# Tuning an antibody against a Prunus TF-B3 protein

The target was a TF-B3 domain-containing protein from Prunus, possibly a single domain of it.

Target sequence: MELAHGVKKVITATDVGRLVVTRKILAVLPPVNPGNAISINVFDSLTDRVYVFQLAGRRGRYLKPVLQSRGWKRFVNDKGIAVGDVVWFWEEENPTYQTQYRITVFKPNLFPGHPDLHGV

Starting antibody Fv (heavy chain H: and light chain L:, each numbered sequentially): VH: QVQLQQSGAELAKPGASVNLSCKASGYNFSRSVIHWVKQRPGQGLEWIGYIIVFFGSTSYNQQFKDKATLTADKSSSTAYMQLSRLTYEDSSVYYCARIGSFQDPDLGRIDVWGTGTTVTVSS VL: DVLMTQIPLSLPVSLGDQASISCRSSQNVINKDGINMLEWYLQKPGQSPKLLIYKASNRFSGVPDRFSGSGSGTDFTLKISRVEAEDLGVYYCFQRIHVPYTFGSGTKLEIK

Here is the predicted structure of the unmutated complex.
Amino acid sequence: MELAHGVKKVITATDVGRLVVTRKILAVLPPVNPGNAISINVFDSLTDRVYVFQLAGRRGRYLKPVLQSRGWKRFVNDKGIAVGDVVWFWEEENPTYQTQYRITVFKPNLFPGHPDLHGV
Amino acid sequence: QVQLQQSGAELAKPGASVNLSCKASGYNFSRSVIHWVKQRPGQGLEWIGYIIVFFGSTSYNQQFKDKATLTADKSSSTAYMQLSRLTYEDSSVYYCARIGSFQDPDLGRIDVWGTGTTVTVSS
Amino acid sequence: DVLMTQIPLSLPVSLGDQASISCRSSQNVINKDGINMLEWYLQKPGQSPKLLIYKASNRFSGVPDRFSGSGSGTDFTLKISRVEAEDLGVYYCFQRIHVPYTFGSGTKLEIK
Repeated sequence: MELAHGVKKVITATDVGRLVVTRKILAVLPPVNPGNAISINVFDSLTDRVYVFQLAGRRGRYLKPVLQSRGWKRFVNDKGIAVGDVVWFWEEENPTYQTQYRITVFKPNLFPGHPDLHGV
Repeated sequence: QVQLQQSGAELAKPGASVNLSCKASGYNFSRSVIHWVKQRPGQGLEWIGYIIVFFGSTSYNQQFKDKATLTADKSSSTAYMQLSRLTYEDSSVYYCARIGSFQDPDLGRIDVWGTGTTVTVSS
Repeated sequence: DVLMTQIPLSLPVSLGDQASISCRSSQNVINKDGINMLEWYLQKPGQSPKLLIYKASNRFSGVPDRFSGSGSGTDFTLKISRVEAEDLGVYYCFQRIHVPYTFGSGTKLEIK
């Protein structure tokens, strides 16, 4: 399966505003220190769009980074992301679009009864 | 123009296997879902299963789970169905059909059907 | 499995008549978003099936407006307001919410 090495997250209400980066997603992203932020270019090969997300480290008791900014909000709007949708994220370069990461969304309500993708 | 071109007729003996192909053109195959449907001569339609091409993940009608295996090759824009341990009951026309996008609810319907492949199982 | 019962199985008509085909599912076909996952197909002789109606009532692009779908939950109807020769063939309803997805047995629209 092409996504055998990709990582996924089930979208929560908080994630619609900014994606809380899990340990599995963080493992494929560049490191970021608390209080610092870097921009990452993320390619959606299904629409040939590039999104620029801010990967931001949080201070204090919030140990998980977030993906945020206008780029994240645009992605959410373009995909109609809702709670319970599944985001897949992986590292794969696209030299044409100068991106190092890719993202896609699975929407379980469009495939009722699909056995293995939801929540895995 | 969106098209699904299926492989030509298959003649097989009982116990053999066949591999049916469904070549897509005119759209982004990787984002699509390919359904497979059986129709016995002069009979109605029976759903076999689908593959979500991007993920390579499948859903099967339990009656076909040990009969049919669905795969896809993104590089050739081709979906495949292997039918194994053929019996005379497998003689049918087999259709592939698509949902154009696994992400877009406005494209979440089976809107294009392939040309069909006739499989004849005969000794 | 969800049983899709179509009535009638054969529907002889004269050209220009109205035709009405019933489809009843043994289980509700509404998804979590309130959408009827119910489609109608026409298979003309010697051809592949073609989509007419999706989401119970939405006409697919290029389908003439003499076709209309209605109903919700378990009871659905396809109507053809003025039958033309190109409308002859077998009509199938199809539910796409409960695995295995299932077709109705078909309704043959034919000239009488």

All structures and binding changes here were computed predictions, and none was confirmed by measurement.

## Candidate 1: H:R31Y/H:F55K

In CDR-H1, H:Arg31 rested against target Leu46. In CDR-H2, H:Phe55 lay across target Leu3, Trp88, Thr104, Phe106 and Leu117. With tyrosine and lysine in their places, the candidate was predicted to come out far behind the starting design, which remained the baseline.

No reliable binding arrangement emerged. Putting a charged lysine on such a hydrophobic patch was a plausible cause, though the two changes could not be separated.

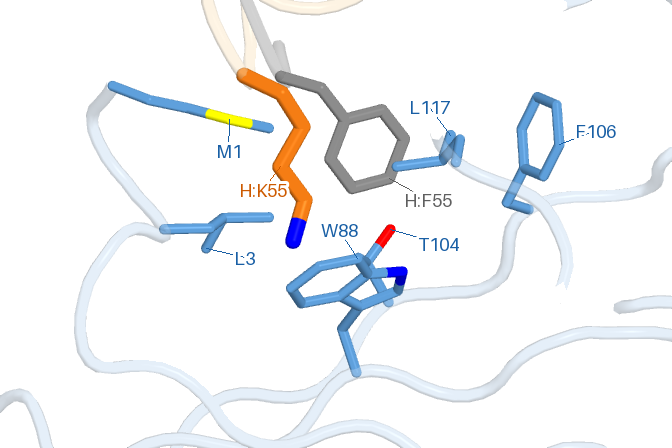
H:F55K overlaid on the starting pose near target Leu3, Trp88, Phe106 and Leu117, with the old side chain gray, the new one orange and target residues blue. Here and below, any dashes link polar atoms that lie close in one sampled model; a bond that most other predictions lack is treated as absent in the text.

## Candidate 2: H:F54L

The neighboring CDR-H2 ring, H:Phe54, touched target Leu3, Leu46, Trp90 and Thr104. Once leucine was introduced, the predicted interaction weakened sharply, and the baseline stood.

Again the complex could not be modelled with confidence. Leucine is hydrophobic too, so the site probably needed the size and flat face of an aromatic ring.

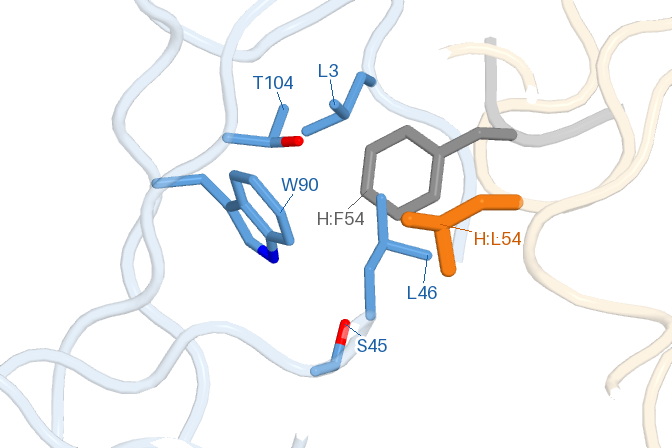
H:F54L with target Leu3, Leu46, Trp90 and Thr104.

## Candidate 3: H:Q103E/L:I97V

H:Gln103 in CDR-H3 packed against target Leu46 and Lys79 and hydrogen-bonded to Lys79, Thr104 and the Val105 backbone. L:Ile97 in CDR-L3 leaned on target Pro112. With both changes, the complex was expected to be much less stable, and neither was kept.

The glutamate retained its Thr104 bond but lost those to Lys79 and Val105, and it sat near the negatively charged target Asp44. The shorter valine only grazed Pro112, while H:Phe55 slipped off Thr104. Repulsion and thinner packing may both have contributed, outweighing new contacts with target His5 and His114.

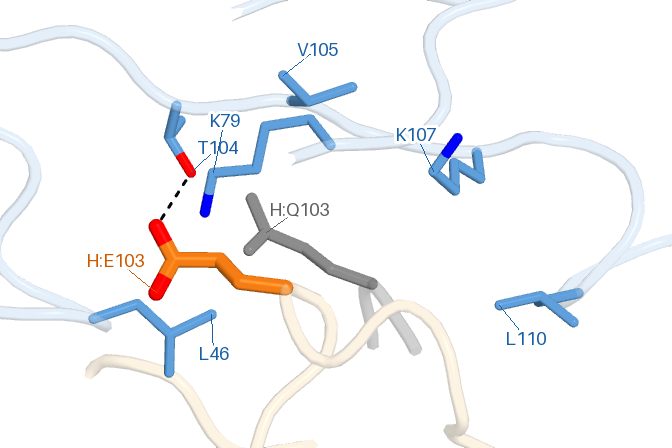
H:Q103E with target Leu46, Lys79, Thr104 and Val105.

## Candidate 4: H:F54I/L:Y101N

Isoleucine replaced H:Phe54, the ring beside target Leu46 and Trp90. Asparagine replaced L:Tyr101, a CDR-L3 residue that brushed target Pro112. The pair came out far behind the baseline in the prediction and was dropped.

There was no dependable pose to inspect. The result fitted a need for an aromatic ring at heavy position 54, although the light-chain change might have added to the loss.

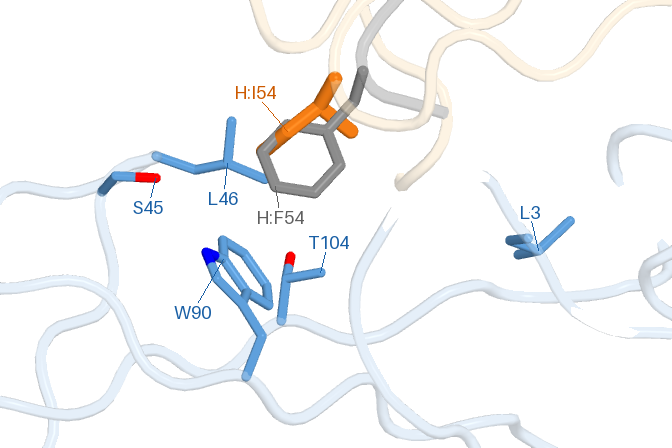
H:F54I with target Leu3, Leu46, Trp90 and Thr104.

## Candidate 5: H:G56D

H:Gly56, just after the two CDR-H2 phenylalanines, had only a glancing contact with target Met1. Once aspartate was introduced, the modelled interaction strengthened, and this became the baseline.

The aspartate had no lasting contact with the target, but H:Arg31 gained a hydrogen bond to the target Leu46 backbone. Any benefit was probably indirect, perhaps through the shape of the loop.

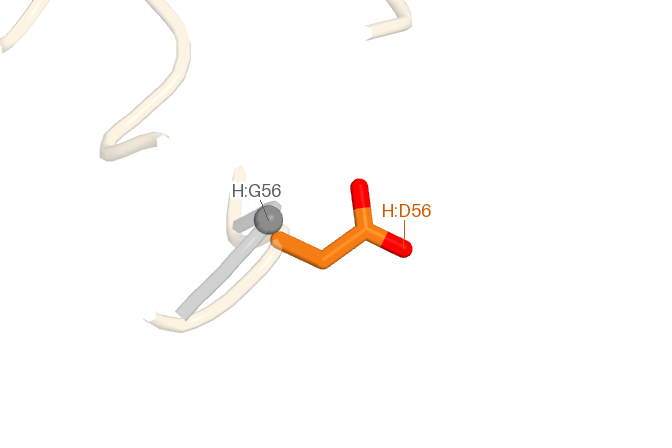
H:G56D, with no target residue close enough to be drawn.

## Candidate 6: H:D104I/L:K32N

H:Asp104 in CDR-H3 skimmed target Leu110, and L:Lys32 in CDR-L1 packed against target Asn109. With isoleucine and asparagine there, the complex was predicted to be less stable, so the baseline held.

The isoleucine found no steady partner, and the shorter asparagine hardly reached Asn109. Farther away, H:Phe54 lost target Trp90, and H:Phe55 traded Thr104 and Leu117 for Val105. This disturbed aromatic packing may have mattered, but it could not be assigned to either change.

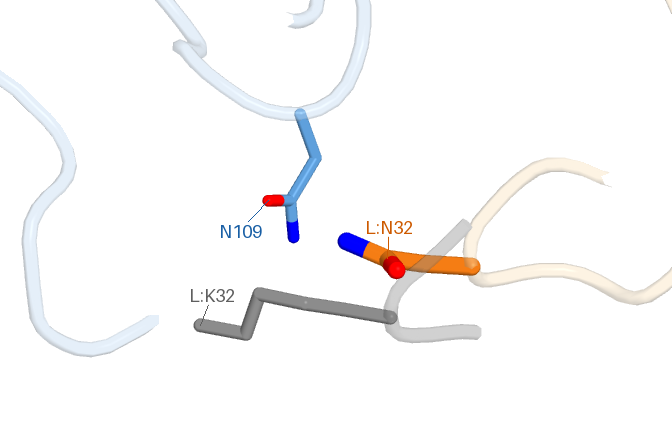
L:K32N with target Asn109.

## Candidate 7: H:S59A

H:Ser59 in CDR-H2 lightly touched target Gly113, His114 and Pro115. The alanine candidate was predicted to come out about level with the baseline and was not carried forward.

Alanine still grazed His114 and Pro115. The serine hydroxyl apparently contributed little at this edge of the interface.

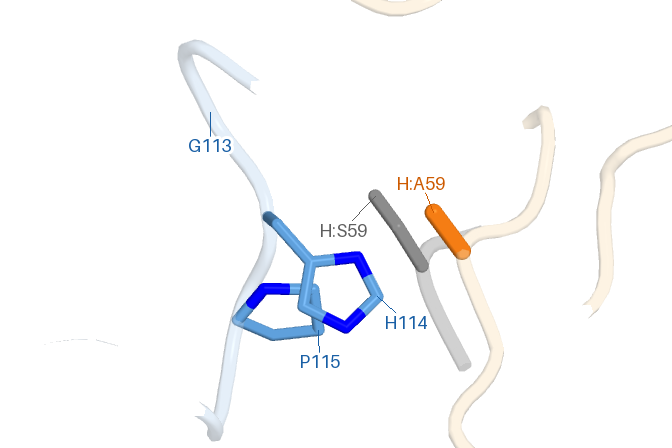
H:S59A with target Gly113, His114 and Pro115.

## Candidate 8: L:I97T

Here L:Ile97, which rested on target Pro112, was changed alone. Once threonine was introduced, the computed interaction weakened, and isoleucine stayed.

Like valine before it, threonine scarcely reached the proline. L:Val99 also lost target Gly113, and L:Tyr101 lost a hydrogen bond to the Pro112 backbone, despite added packing elsewhere on His114 and Asn109. Covering the proline ring seemed to take isoleucine's longer hydrophobic side chain.

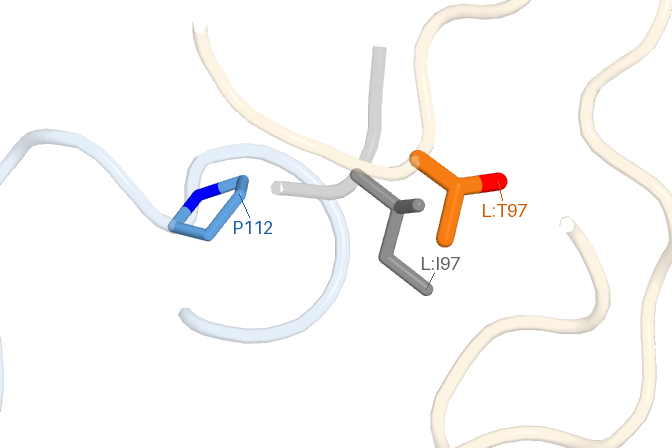
L:I97T with target Pro112.

## Candidate 9: H:Q103E

H:Gln103, with its hydrogen bonds to target Lys79, Thr104 and the Val105 backbone, now became glutamate with no accompanying change. The complex was expected to be less stable, and the baseline was retained.

This time the glutamate formed a salt bridge with Lys79 and kept the Thr104 and Val105 bonds. However, it again lay close to target Asp44, and H:Phe54 lost its contact with Leu46. The salt bridge probably could not repay the nearby repulsion and the cost of drawing a charge out of water. Neutral glutamine made hydrogen bonds here without paying that price.

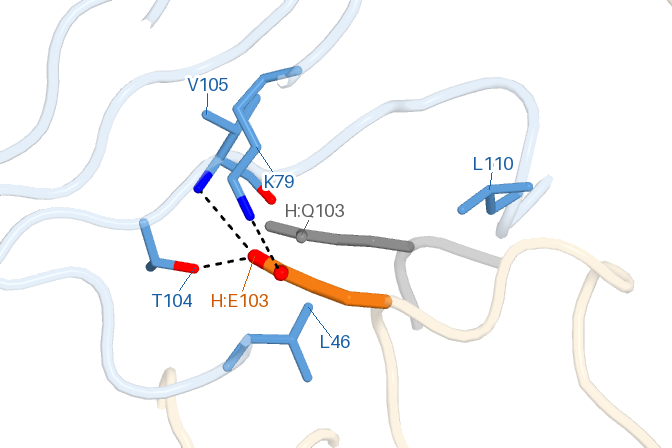
H:Q103E with target Leu46, Lys79, Thr104, Val105 and Leu110.

## Candidate 10: H:G100P

H:Gly100 in CDR-H3 made no consistent contact with the target. With proline there, the candidate was predicted to come out ahead and became the baseline, carrying H:G56D with it.

The proline made no steady contact either. H:Pro105 settled onto target Leu110 as H:Leu107 left it, while H:Arg31 lost its hydrogen bond to Leu46 and H:Gln103 stopped packing there. These exchanges did not explain the gain. Proline restricts the backbone, so it may have held the loop nearer its bound shape.

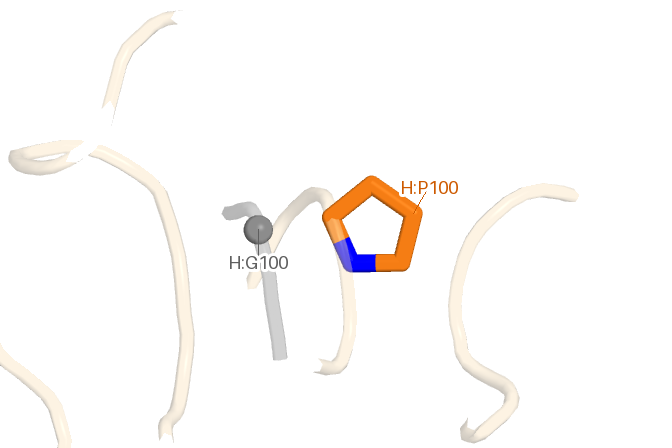
H:G100P, with no target residue near enough to appear.

## Candidate 11: H:F55N

In this baseline, H:Phe55 covered target Trp88, Thr104, Phe106 and Leu117. Once asparagine was introduced, the predicted interaction weakened greatly, and the change was discarded.

Asparagine touched only Leu3 and Phe106. H:Phe102 picked up Phe106, but H:Ile52 lost target His114 and H:Ser57 lost Leu117. Together with the earlier lysine, this suggested that the patch needed a broad, nonpolar side chain.

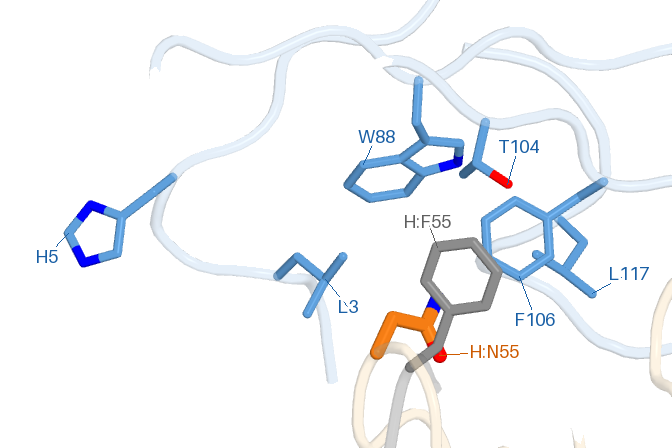
H:F55N with target Leu3, Trp88, Thr104, Phe106 and Leu117.

## Candidate 12: H:S57Y

H:Ser57 in CDR-H2 hydrogen-bonded to target His114 and Asp116 and touched Leu117. With tyrosine, the modelled complex was far less stable, so serine stayed.

The ring packed against Asp116 and Leu117 but made neither hydrogen bond. H:Tyr50 and H:Ile52 both lost contact with His114, including the hydrogen bond from H:Tyr50. The bulkier residue apparently disrupted a close-fitting network around the histidine.

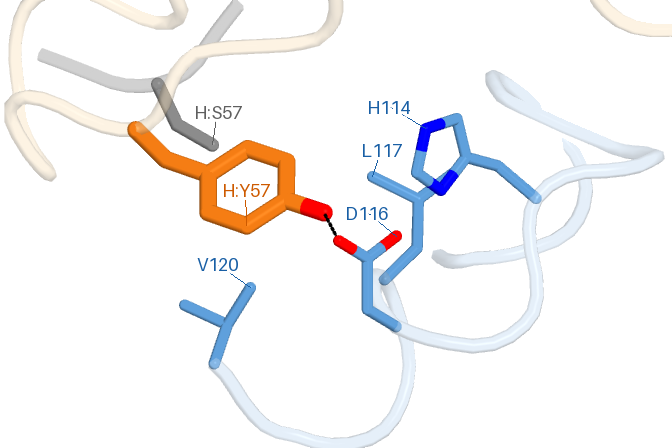
H:S57Y with target His114, Asp116 and Leu117.

## Candidate 13: H:N28V/L:N31D

H:Asn28 in CDR-H1 hydrogen-bonded to the target Leu46 backbone, and L:Asn31 in CDR-L1 brushed target Asn109. Changed to valine and aspartate, they gave a candidate predicted to come out behind the baseline, and it was set aside.

Neither new residue held a contact, and H:Pro105 left target Leu110. H:Arg31 gained bonds to the target Ser45 and Leu46 backbones, and H:Gln103 regained Leu46, apparently without compensating. Valine's side chain cannot hydrogen-bond, but the blame could not be divided between the changes.

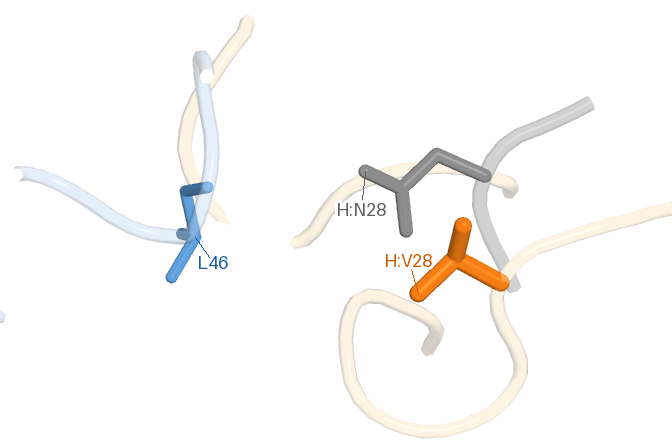
H:N28V with target Leu46.

## Candidate 14: H:G108V/L:Y101H

H:Gly108 in CDR-H3 had no stable target contact, and L:Tyr101 lightly touched target Phe111 and Pro112. Once valine and histidine were introduced, the predicted interaction strengthened, and both joined the baseline.

The valine packed against target Leu110 and Phe111, while the histidine only grazed Pro112. Filling space beside two hydrophobic residues was an appealing explanation, though neither change was tried alone.

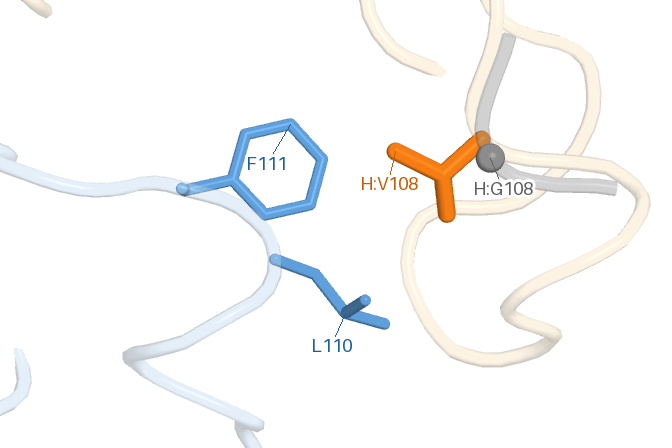
H:G108V with target Leu110 and Phe111.

## The resulting design

The best design overall carried H:G56D/H:G100P/H:G108V/L:Y101H. It was predicted to bind far better than the start, with a confidently modelled interface.

Final sequence: VH: QVQLQQSGAELAKPGASVNLSCKASGYNFSRSVIHWVKQRPGQGLEWIGYIIVFFDSTSYNQQFKDKATLTADKSSSTAYMQLSRLTYEDSSVYYCARIPSFQDPDLVRIDVWGTGTTVTVSS VL: DVLMTQIPLSLPVSLGDQASISCRSSQNVINKDGINMLEWYLQKPGQSPKLLIYKASNRFSGVPDRFSGSGSGTDFTLKISRVEAEDLGVYYCFQRIHVPHTFGSGTKLEIK

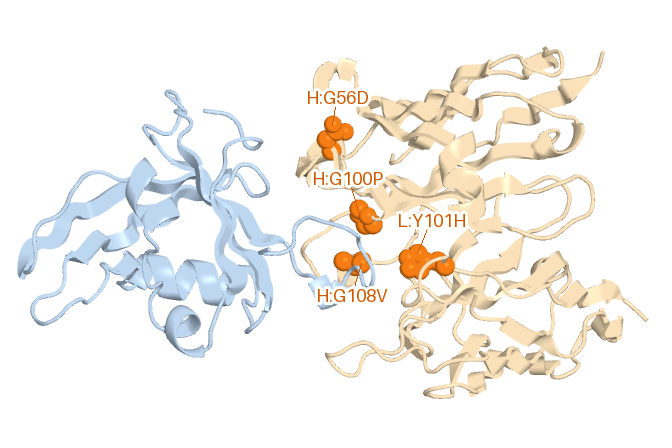
The whole final complex, with the target pale blue, the binder pale orange and side chains that differ from the start as orange spheres.

## What the predictions favor

The predictions favored aromatic rings at H:Phe54 and H:Phe55, covering the target surface formed by Leu3, Leu46, Trp88, Trp90, Thr104, Phe106 and Leu117. Candidates with aliphatic residues at the first position, or polar or charged ones at the second, fared much worse.

The target loop from Leu110 to Pro112 also suited hydrophobic partners. H:Val33, H:Tyr50, H:Ile52, H:Ile99, H:Phe102 and H:Val108 surrounded Phe111, with H:Pro105 and H:Val108 on Leu110 and L:Ile97 on Pro112.

Polar sites called for a close fit: small H:Ser57 beside H:Tyr50 at target His114, and neutral H:Gln103 at target Lys79, Thor104 and Val105. The predictions argued against bulk at the serine, negative charge at the glutamine and a shorter side chain at L:Ile97. Less certainly, they favored leaving the CDR-L1 residues around target Asn109 intact.

All the predicted gains came in candidates that replaced a heavy-chain loop glycine with little or no target contact. Such positions looked the most promising to vary, provided the aromatic contacts and hydrogen-bond networks were preserved.